Q: The target is the protein ElaA, possibly just one domain of it.
Target sequence: MTLSWTCKKFNDLSLTELYELLQLRSEVFVVEQACAFQDIDGQDMAAYHLLGHTPDGKLAAYARLFDAGIAYEEVSIGRVIVAPKFRRFGLGQELMRQAIAHCEQYFAPQPIKIGAQQYLERFYSSFGFVQCGDMYLEDGIPHIPMRRS
The starting binder is an antibody Fv, a heavy-chain and a light-chain variable domain.
Starting heavy and light chains: VH: EVQLQESGPSLVKPSQTLSLTCSVTGDSVTKVLLSWIRKFPGNKLEYMGYIDINGNTDYHPSLKSRISITRDTSKNQYYLQLNSVTTEDTATYYCARHNIYYWGQGTSVTVSS VL: DIVLTQSPATLSVTPGDSVSLSCRASQSIWINLHWYQQKSHESPRLLIKYIKKLMSGIPSRFSGSGSGTDFTLSINSVETEDFGMYFCQQDFSTPYTFGGGTKLEIK

Computed backbone of the complex, before any changes:
Amino acid sequence: MTLSWTCKKFNDLSLTELYELLQLRSEVFVVEQACAFQDIDGQDMAAYHLLGHTPDGKLAAYARLFDAGIAYEEVSIGRVIVAPKFRRFGLGQELMRQAIAHCEQYFAPQPIKIGAQQYLERFYSSFGFVQCGDMYLEDGIPHIPMRRS
Amino acid sequence: EVQLQESGPSLVKPSQTLSLTCSVTGDSVTKVLLSWIRKFPGNKLEYMGYIDINGNTDYHPSLKSRISITRDTSKNQYYLQLNSVTTEDTATYYCARHNIYYWGQGTSVTVSS
Amino acid sequence: DIVLTQSPATLSVTPGDSVSLSCRASQSIWINLHWYQQKSHESPRLLIKYIKKLMSGIPSRFSGSGSGTDFTLSINSVETEDFGMYFCQQDFSTPYTFGGGTKLEIK
């Protein structure tokens, strides 16, 4: 499956694009994870929004990208999602490759820091991320800070 | 480090198409987010548009009907076309990479009969 | 379009003076305010991104502050190499726009 990739700043999203990405985030991080937290956290206005669409126009993959000095001192990737319907096509690896490439394209090559859910440590390690701090809980879910040089 | 160099004609007649090239050189660079910006006489700067690594473009609304940003990644060259120019398009034209963080040297273009 | 109004248009100072350059946005632009320097016959150089983040290689005498609609670039103890044009720029909403500039010149 080959996705069409776009990356836009908050105010450059169409209303439909914004609605669809927020709907996907709510489906995965709130409903599927059964976690009541404020996913729309006030940071979206300062972010680039990476969208992966199927050939028939369905949003299948998403990530939120921050330049250095916004979420962390480093460049950051967060809200990494493959839509449940499209999990089984290797899209998580393609999404991370695209997210890293867009960070390099937008912010020049530099370190990237993420707050990874702990159970995904091996997944992020495969892209060169290394744990750089102690585990912590975010909304009751174990996370580890990881950095890619 | 990635280097940018603009090139093209310094004089273009009204109603013609302005065509500029941005040559990108550097170690590991094959594709970048490439933007075009121009500086008018009197120091007014205008962001014209960009092309990203996926080939998607975005253009300033006032230019959208006559601007085209394209590339040839095999030559590491990016192109600006601006159709139907008038004397009001007289400016120094810059390409810039990684959004507008790093700028080329600029090239002066005069639109005159 | 979001208008950025810079003041003063010209600021005449002696090396060693400390100065502040103002940029005011026509609407809130969040943190998306950046500062550029352009010296005569040079390309613009990014000094500060996101209000206050100093770019690598920029002297610490430069700093930025502000929020929402009102932003300031400060230069503590101006040096002769600092004379030139200073522009603020927003990338909060398209079309992205620049201010009209402040010329920093020797008195």
């Amino acid at each position: 499956m080959t996705l069409s990739w776009t990356c836009k700043k908050f105010n450059d999203l169409s209303l439909t694009e914004l609605y669809e990405l927020l709907q996907l985030r709510s489906e995965v991080f709130v409903v599927e994870q059964a976690c009541a937290f404020q996913d729309i956290d006030g940071q979206d206005m300062a972010a680039y929004h990476l969208l992966g669409h199927t050939p028939d126009g369905k949003l299948a993959a998403y990530a939120r990208l921050f330049d250095a000095g916004i979420a962390y001192e480093e460049v950051s990737i967060g809200r990494v999602i493959v839509a449940p319907k499209f999990r089984r096509f290797g899209l998580g690896q393609e999404l991370m490759r695209q997210a890293i490439a867009h960070c390099e394209q937008y912010f020049a090559p530099q370190p990237i820091k993420i707050g990874a859910q702990q159970y995904l440590e091996r997944f992020y390690s495969s892209f060169g991320f290394v744990q750089c701090g102690d585990m912590y809980l975010e909304d009751g879910i174990p996370h580890i800070p990881m950095r890619r040089s | 480090e990635v280097q940018l160099q603009e090139s093209g004609p310094s004089l273009v007649k009204p109603s013609q198409t302005l065509s500029l090239t941005c040559s990108v050189t550097g170690d590991s660079v094959t594709k970048v987010l490439l933007s075009w910006i121009r500086k008018f006489p009197g120091n007014k700067l205008e962001y014209m548009g960009y092309i990203d690594i996926n080939g998607n473009t975005d253009y300033h609304p006032s230019l959208k009907s006559r601007i085209s940003i394209t590339r040839d990644t095999s030559k590491n060259q990016y192109y600006l076309q601006l159709n139907s120019v008038t004397t009001e398009d007289t400016a120094t034209y810059y390409c810039a990479r990684h959004n507008i963080y790093y700028w080329g040297q600029g090239t002066s273009v005069t639109v005159s009969s | 379009d979001i208008v950025l109004t810079q003041s003063p248009a010209t600021l005449s100072v002696t090396p060693g003076d400390s100065v502040s350059l103002s940029c005011r946005a026509s609407q809130s632009i969040w943190i998306n305010l950046h500062w550029y320097q352009q010296k005569s016959h040079e390309s613009p150089r990014l000094l500060i991104k996101y209000i206050k983040k100093l770019m690598s290689g920029i002297p610490s005498r430069f700093s930025g502050s502000g929020s929402g609609t009102d932003f300031t670039l400060s230069i503590n103890s101006v040096e002769t190499e600092d004379f030139g044009m200073y522009f603020c720029q927003q990338d909060f909403s398209t079309p992205y726009t620049f201010g009209g500039g402040t010329k920093l010149e020797i008195k």
Where on the target does it sit?

A: Residues are numbered sequentially along each chain. The modelled heavy chain covers a target helix and the loop after it, from Ala101 to Ala108. In CDR-H1, Leu33 rests against target Tyr106. In CDR-H2, Ile53 lies against Ala101, His102 and Gln105, while Asn54 hydrogen-bonds to His102. In CDR-H3, His98 hydrogen-bonds to the backbone of Glu104 and Gln105, and Tyr101 to Asp67. The light chain reaches Lys9, Asn11, Asp12, Met45, Ala46, Asp67 and Ile70. Structures and verdicts alike are computed; nobody has measured an affinity, so real binding remains unknown.

Q: Trial 1 makes the heavy-chain change N54D in CDR-H2, where Asn54 bonds to target His102. Is it predicted to improve, impair or maintain binding?

A: It is predicted to maintain binding, so the starting design stays the reference. Asp54 keeps the hydrogen bond to His102 and gains contact with Trp5, while light-chain Ile31 loses its contact with Ala46. Asn and Asp are similar in size and both polar, which may be why little shifts.

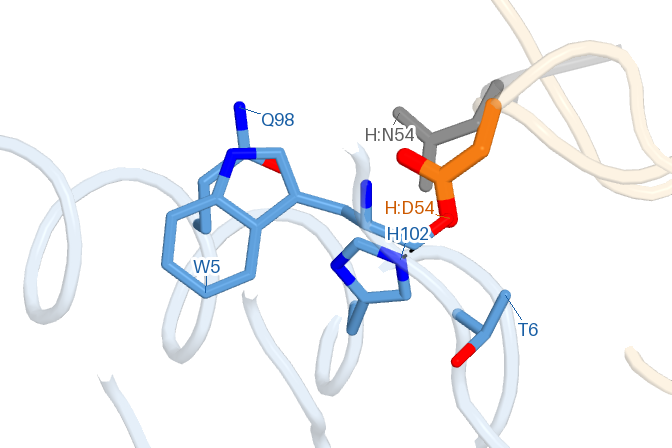
Heavy-chain N54D, with the old side chain in gray, the new one in orange and target residues Trp5, Thr6, Gln98 and His102 in blue. Here and below, any dashes link polar atoms that lie close in one sampled model; the text goes by what most predictions agree on, which may be fewer bonds.

Q: Trial 2 makes the light-chain change Y96A in CDR-L3, where Tyr96 hydrogen-bonds to target Asp12. Might this variant be expected to bind more poorly?

A: No; predicted binding is similar, and the reference is unchanged. The contacts don't explain that. Ala96 has no steady contact, and neighbouring Asp91 loses its salt bridge and side-chain packing with Lys9. The only gain is light-chain Lys53 settling against Gly69.

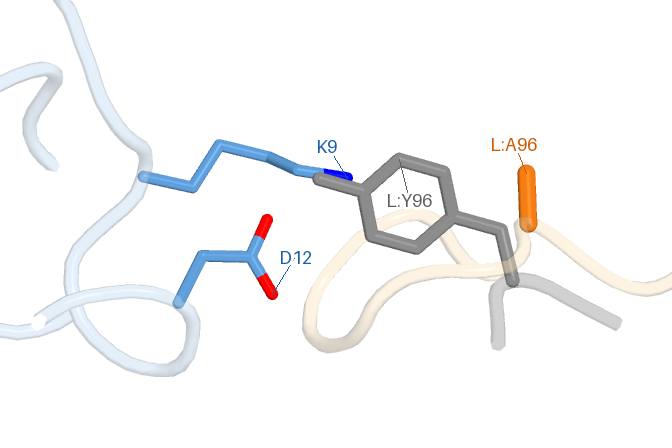
Light-chain Y96A, with target residues Lys9 and Asp12.

Q: Trial 3 makes the heavy-chain change H98N in CDR-H3, where His98 bonds to the backbone of Glu104 and Gln105 and lies against Gln105 and Ala108. Would it disrupt binding?

A: No, it is predicted to enhance binding, and H98N joins the reference. Asn98 keeps both backbone hydrogen bonds and the contact with Ala108, giving up only the packing on Gln105. Next to it, Asn99 gains a hydrogen bond to the backbone of Tyr106. A plausible reading is that the smaller polar side chain does the same bonding job while its neighbour adds to it.

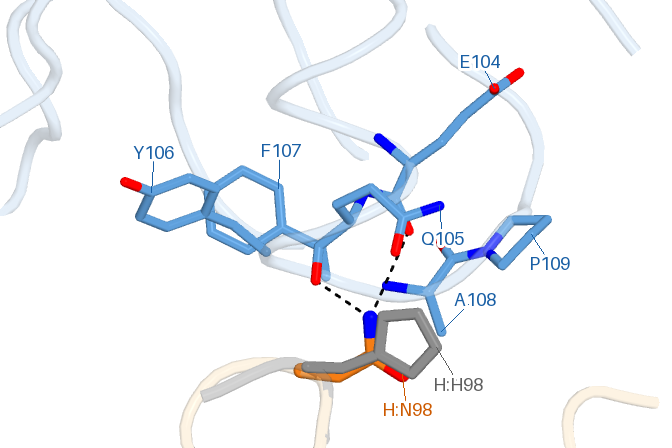
Heavy-chain H98N, with target residues Glu104, Gln105, Tyr106, Phe107, Ala108 and Pro109.

Q: Trial 4 repeats heavy-chain N54D on the new reference. There Asn54 bonds to His102 and to the backbone of Trp5, and also rests on Trp5. Is the variant expected to keep, gain or lose binding?

A: It is expected to keep it, and the reference stands. Asp54 retains His102 and the packing on Trp5 but loses the bond to the Trp5 backbone. Light-chain Phe92 also loses contact with Met45. These losses look small in the prediction, perhaps because the His102 bond survives.

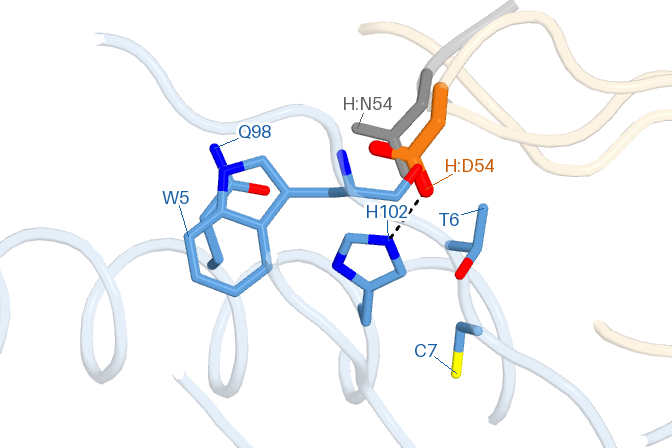
Heavy-chain N54D, with target residues Trp5, Thr6, Cys7, Gln98 and His102.

Q: Trial 5 combines three changes: heavy-chain V32F in CDR-H1, heavy-chain N54D, and light-chain T94S in CDR-L3. Val32 grazes Gln105 and Thr94 grazes Asp12. Is the set predicted to make the binder stick better?

A: Yes, stronger binding is predicted, and all three changes enter the reference. Phe32 still only grazes Gln105. Asp54 again keeps His102 and Trp5 while losing the bond to the Trp5 backbone. The backbone of Ser94 now hydrogen-bonds to Asp12, and the backbone of heavy-chain Ile53 to Gln105. N54D alone made no predicted difference twice, so it doesn't explain the gain by itself; the trial can't divide the credit further.

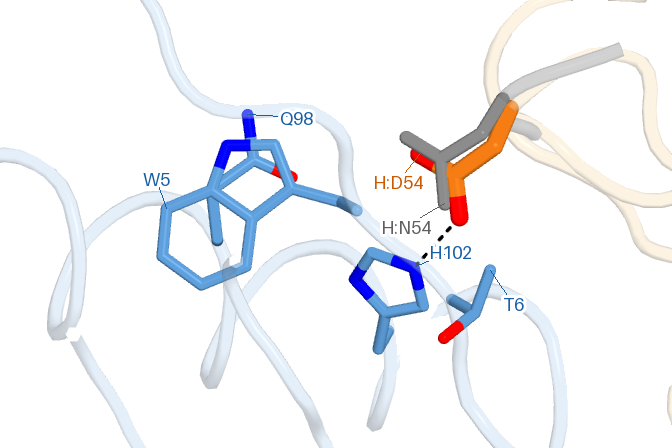
Heavy-chain N54D, with target residues Trp5, Thr6, Gln98 and His102.

Q: Trial 6 combines heavy-chain K31R in CDR-H1, heavy-chain D54N, and light-chain W30S in CDR-L1. Lys31 grazes Glu104 and Gln105, while Trp30 covers Met45 and Ala46. Is it true that predicted binding would be unaffected?

A: No, binding is expected to drop, so the reference stays. Arg31 does form a salt bridge with Glu104. Against that, Asn54 loses Trp5, Ser30 touches nothing steadily, Ile31 leaves Ala46 and Phe92 leaves Met45. Losing the large aromatic Trp30 may matter most, since a serine can't cover the same apolar surface, but the changes came together.

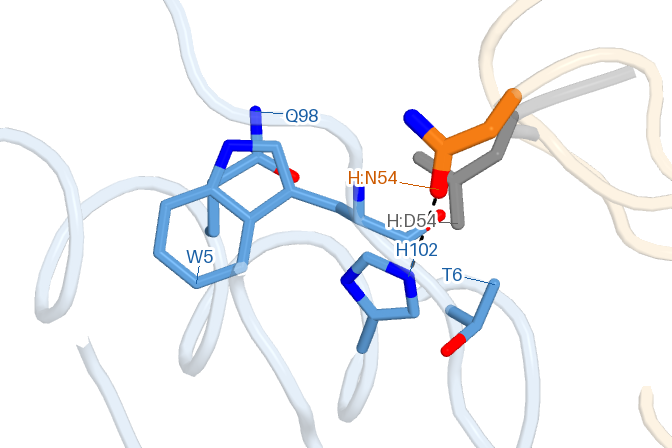
Heavy-chain D54N, with target residues Trp5, Thr6, Gln98 and His102.

Q: Trial 7 makes the heavy-chain change N99S in CDR-H3. Asn99 bonds to Tyr48 and to the backbone of Tyr106, and rests on Tyr106. Is the change predicted to improve, impair or maintain binding?

A: It is predicted to impair binding, and the reference is kept. Ser99 merely grazes Gln105 and Tyr106, with both hydrogen bonds gone; Asn98 picks up contact with Gln105. This is a single change, so the predicted loss belongs to position 99. Serine is probably too short to replace Asn here.

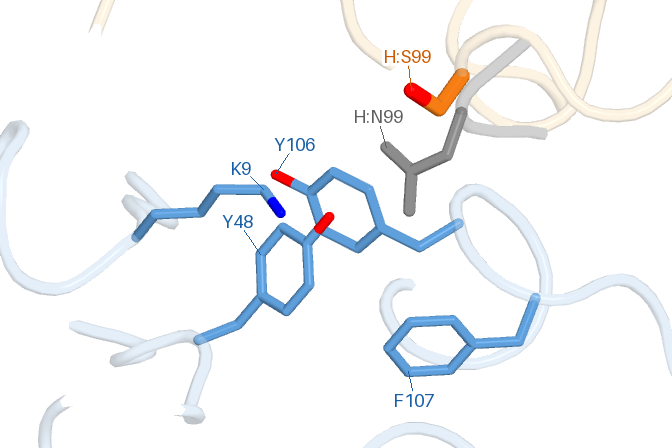
Heavy-chain N99S, with target residues Lys9, Tyr48, Tyr106 and Phe107.

Q: Trial 8 combines heavy-chain L33I with light-chain Y50G in CDR-L2 and F92Y in CDR-L3. Leu33 lies against Gln105 and Tyr106, Tyr50 bonds to Asp67 and covers Ile70, and Phe92 touches Asn11 and Met45. Might this variant be expected to bind more poorly?

A: Yes, poorer binding is expected, and the reference holds. Ile33 keeps its packing, and its backbone gains a bond to Gln105. Gly50, however, has no side chain and loses everything Tyr50 did, while Tyr92 loses Met45. The missing tyrosine is the clearest loss, though the trial doesn't isolate it.

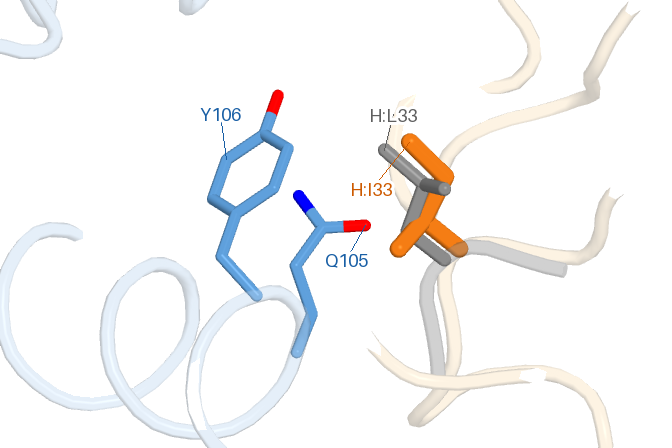
Heavy-chain L33I, with target residues Gln105 and Tyr106.

Q: Trial 9 combines heavy-chain L33I, heavy-chain N98D and light-chain Y96M. Asn98 bonds to the backbone of Glu104 and Gln105, and Tyr96 bonds to Asp12. Would this be expected to disrupt binding?

A: Yes, binding is predicted to be badly disrupted, and the reference stays. Asp98 still rests on Gln105 and Ala108 but loses both backbone bonds, and Asn99 loses its bond to the Tyr106 backbone. Met96 only grazes Lys9, although Ser94 now bonds to Asp12. Asp91 also loses its salt bridge with Lys9. One likely factor is the negative charge placed near Glu104, but three changes share the result.

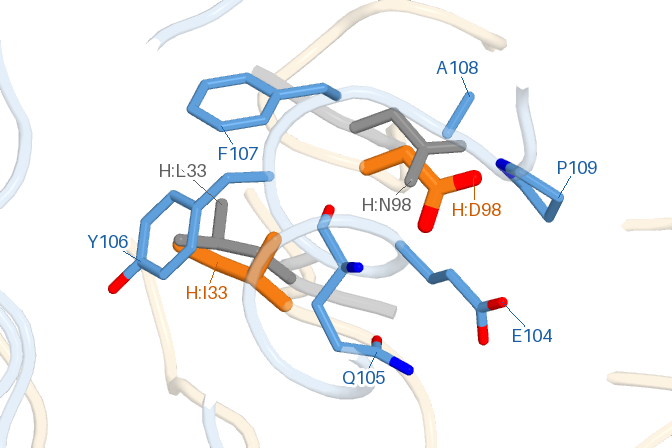
Heavy-chain N98D and L33I, with target residues Glu104, Gln105, Tyr106, Phe107, Ala108 and Pro109.

Q: Trial 10 combines heavy-chain F32R, heavy-chain L33I and light-chain Y96K. Is the variant expected to keep, gain or lose binding?

A: It is expected to lose binding, by a large margin, and the reference is retained. Arg32 gains packing on Glu104 and a hydrogen bond to its backbone, and Ile33 holds its packing. Yet Asn98 trades its bond to the Gln105 backbone for one to the Phe107 backbone and leaves Ala108, though Tyr102 moves onto Ala108. Lys96 makes no steady contact; Ser94 bonds to Asp12 instead, and the Asp91 backbone loses Lys9. These mixed contacts don't fully explain so large a drop.

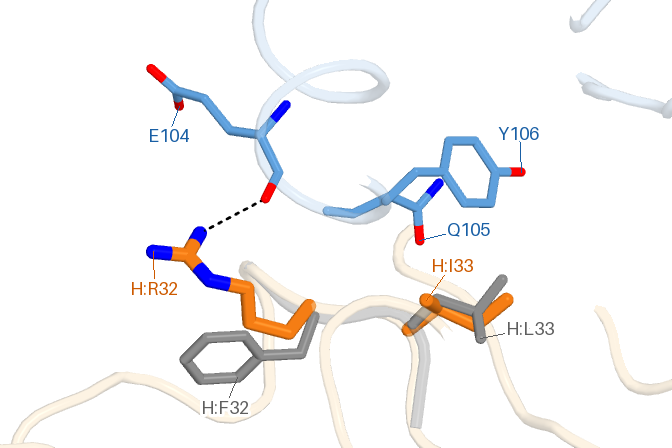
Heavy-chain L33I and F32R, with target residues Glu104, Gln105 and Tyr106.

Q: Trial 11 makes the light-chain change N32M in CDR-L1, where Asn32 only grazes Met45. Is it predicted to make the binder stick better?

A: No, predicted binding stays roughly where it was, as does the reference. Met32 rests on Ala46, but Ile31 leaves that same residue. One apolar contact seems to replace another. Heavy-chain Tyr101 also gains contact with Phe107.

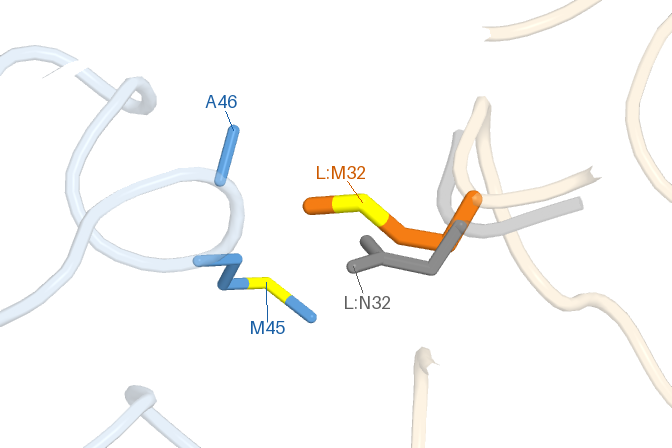
Light-chain N32M, with target residues Met45 and Ala46.

Q: Trial 12 combines heavy-chain N98L with light-chain F92Y and S94R. Is it true that predicted binding would be unaffected?

A: No, binding is expected to drop steeply, and the reference remains. Leu98 has no steady contact, and its apolar side chain cannot make the backbone hydrogen bonds of Asn98. Asn99 leaves Tyr106 and Ile31 leaves Ala46. The light chain actually gains: Tyr92 hydrogen-bonds to Asn11, and Arg94 forms a salt bridge with Asp12. Those gains evidently don't rescue the prediction.

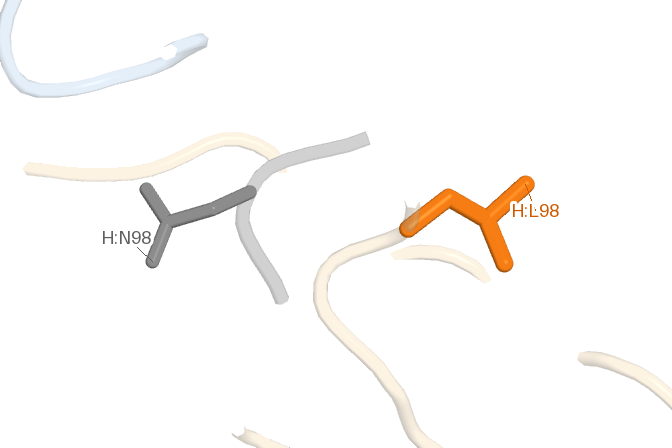
Heavy-chain N98L, with the old binder laid onto the new pose and no target residue close enough to be drawn.

Q: Trial 13 combines heavy-chain K31R, heavy-chain Y101R and light-chain D91S. Tyr101 bonds to Asp67, and Asp91 forms a salt bridge with Lys9. Is the set predicted to improve, impair or maintain binding?

A: Binding is predicted to improve, and all three changes join the reference. Arg31 forms a salt bridge with Glu104. Arg101 forms one with Asp67, bonds to the Phe107 backbone and rests on Phe107. Ser91 gives up the Lys9 salt bridge, but light-chain Asn32 now bonds to Lys9 and to the Met45 backbone. Smaller losses are Asn99's bond to the Tyr106 backbone, Trp30's contact with Ala46 and Tyr50's bond to Asp67. Positive arginines facing acidic residues plausibly help, though no change is isolated.

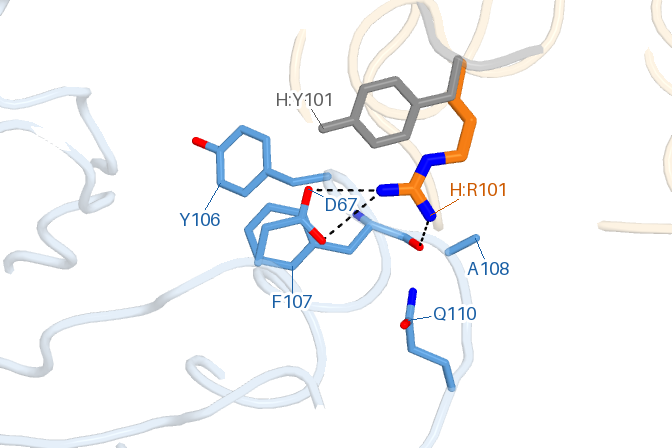
Heavy-chain Y101R, with target residues Asp67, Tyr106, Phe107, Ala108 and Gln110.

Q: Trial 14 combines heavy-chain F32R, L33I and N56A, the last in CDR-H2, where Asn56 grazes Trp5 and Thr6. Might this variant be expected to bind more poorly?

A: Yes, much poorer binding is expected, so the reference is unchanged. Arg32 only grazes the target, Ile33 loses a backbone-to-backbone bond with Gln105, and Ala56 touches nothing steadily. Arg31 loses Glu104, Asp54 loses Trp5, and Asn98 loses the Glu104 backbone. Two neighbouring positive charges, at 31 and 32, may repel each other, but the trial can't separate the three changes.

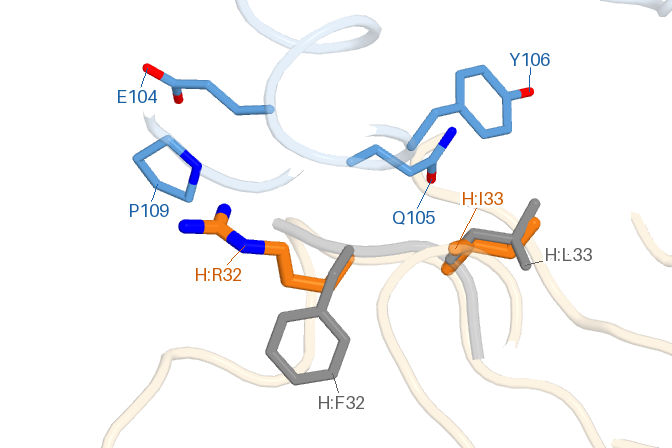
Heavy-chain L33I and F32R, with target residues Glu104, Gln105, Tyr106 and Pro109.

Q: Which design is the overall best?

A: The reference set in trial 13, predicted to be far better than the start. It carries heavy-chain K31R, V32F, N54D, H98N and Y101R, and light-chain D91S and T94S.
Final heavy and light chains: VH: EVQLQESGPSLVKPSQTLSLTCSVTGDSVTRFLLSWIRKFPGNKLEYMGYIDIDGNTDYHPSLKSRISITRDTSKNQYYLQLNSVTTEDTATYYCARNNIRYWGQGTSVTVSS VL: DIVLTQSPATLSVTPGDSVSLSCRASQSIWINLHWYQQKSHESPRLLIKYIKKLMSGIPSRFSGSGSGTDFTLSINSVETEDFGMYFCQQSFSSPYTFGGGTKLEIK

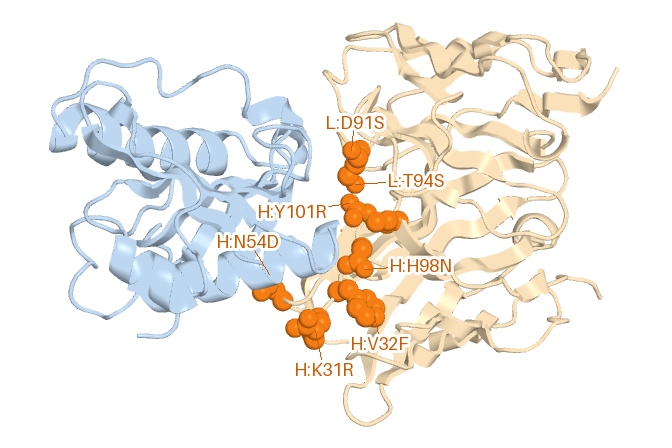
The whole final complex, with the target in pale blue, the binder in pale orange and the side chains that differ from the start as orange spheres.

Q: What does this target want from a binder?

A: The predictions favor a heavy chain that reads the backbone from Glu104 to Phe107 with polar side chains. Asn98 suits this best; Asp and Leu there appear only in sets that fall far behind. Asn99 is the firmest lesson, because shortening it to Ser lowers predicted binding on its own.

Around that core, the target offers acidic residues. Arginine at heavy-chain 101 suits Asp67, and at 31 it suits Glu104, though Arg31 also appears in a losing set. Position 32 is different: Phe sits in a winning set, Arg in two heavily losing ones. Leu33 is the safer choice, since Ile appears only in losing sets, never alone. At 54, Asn and Asp look interchangeable when swapped singly.

On the light chain, the predictions favor keeping the aromatic Trp30, Tyr50 and Phe92 over Ser, Gly and Tyr respectively, though none was tested alone. Position 32 accepts Asn or Met. Tyr96 looked dispensable in the starting design, while Met and Lys there occur only in poor sets. Ser fits at 91 and 94 within winning sets. Above all, avoid giving up the polar contacts at heavy-chain 98 and 99: in the one set that paired a lost Asn98 with a new salt bridge, Arg94 with Asp12, the prediction still fell steeply.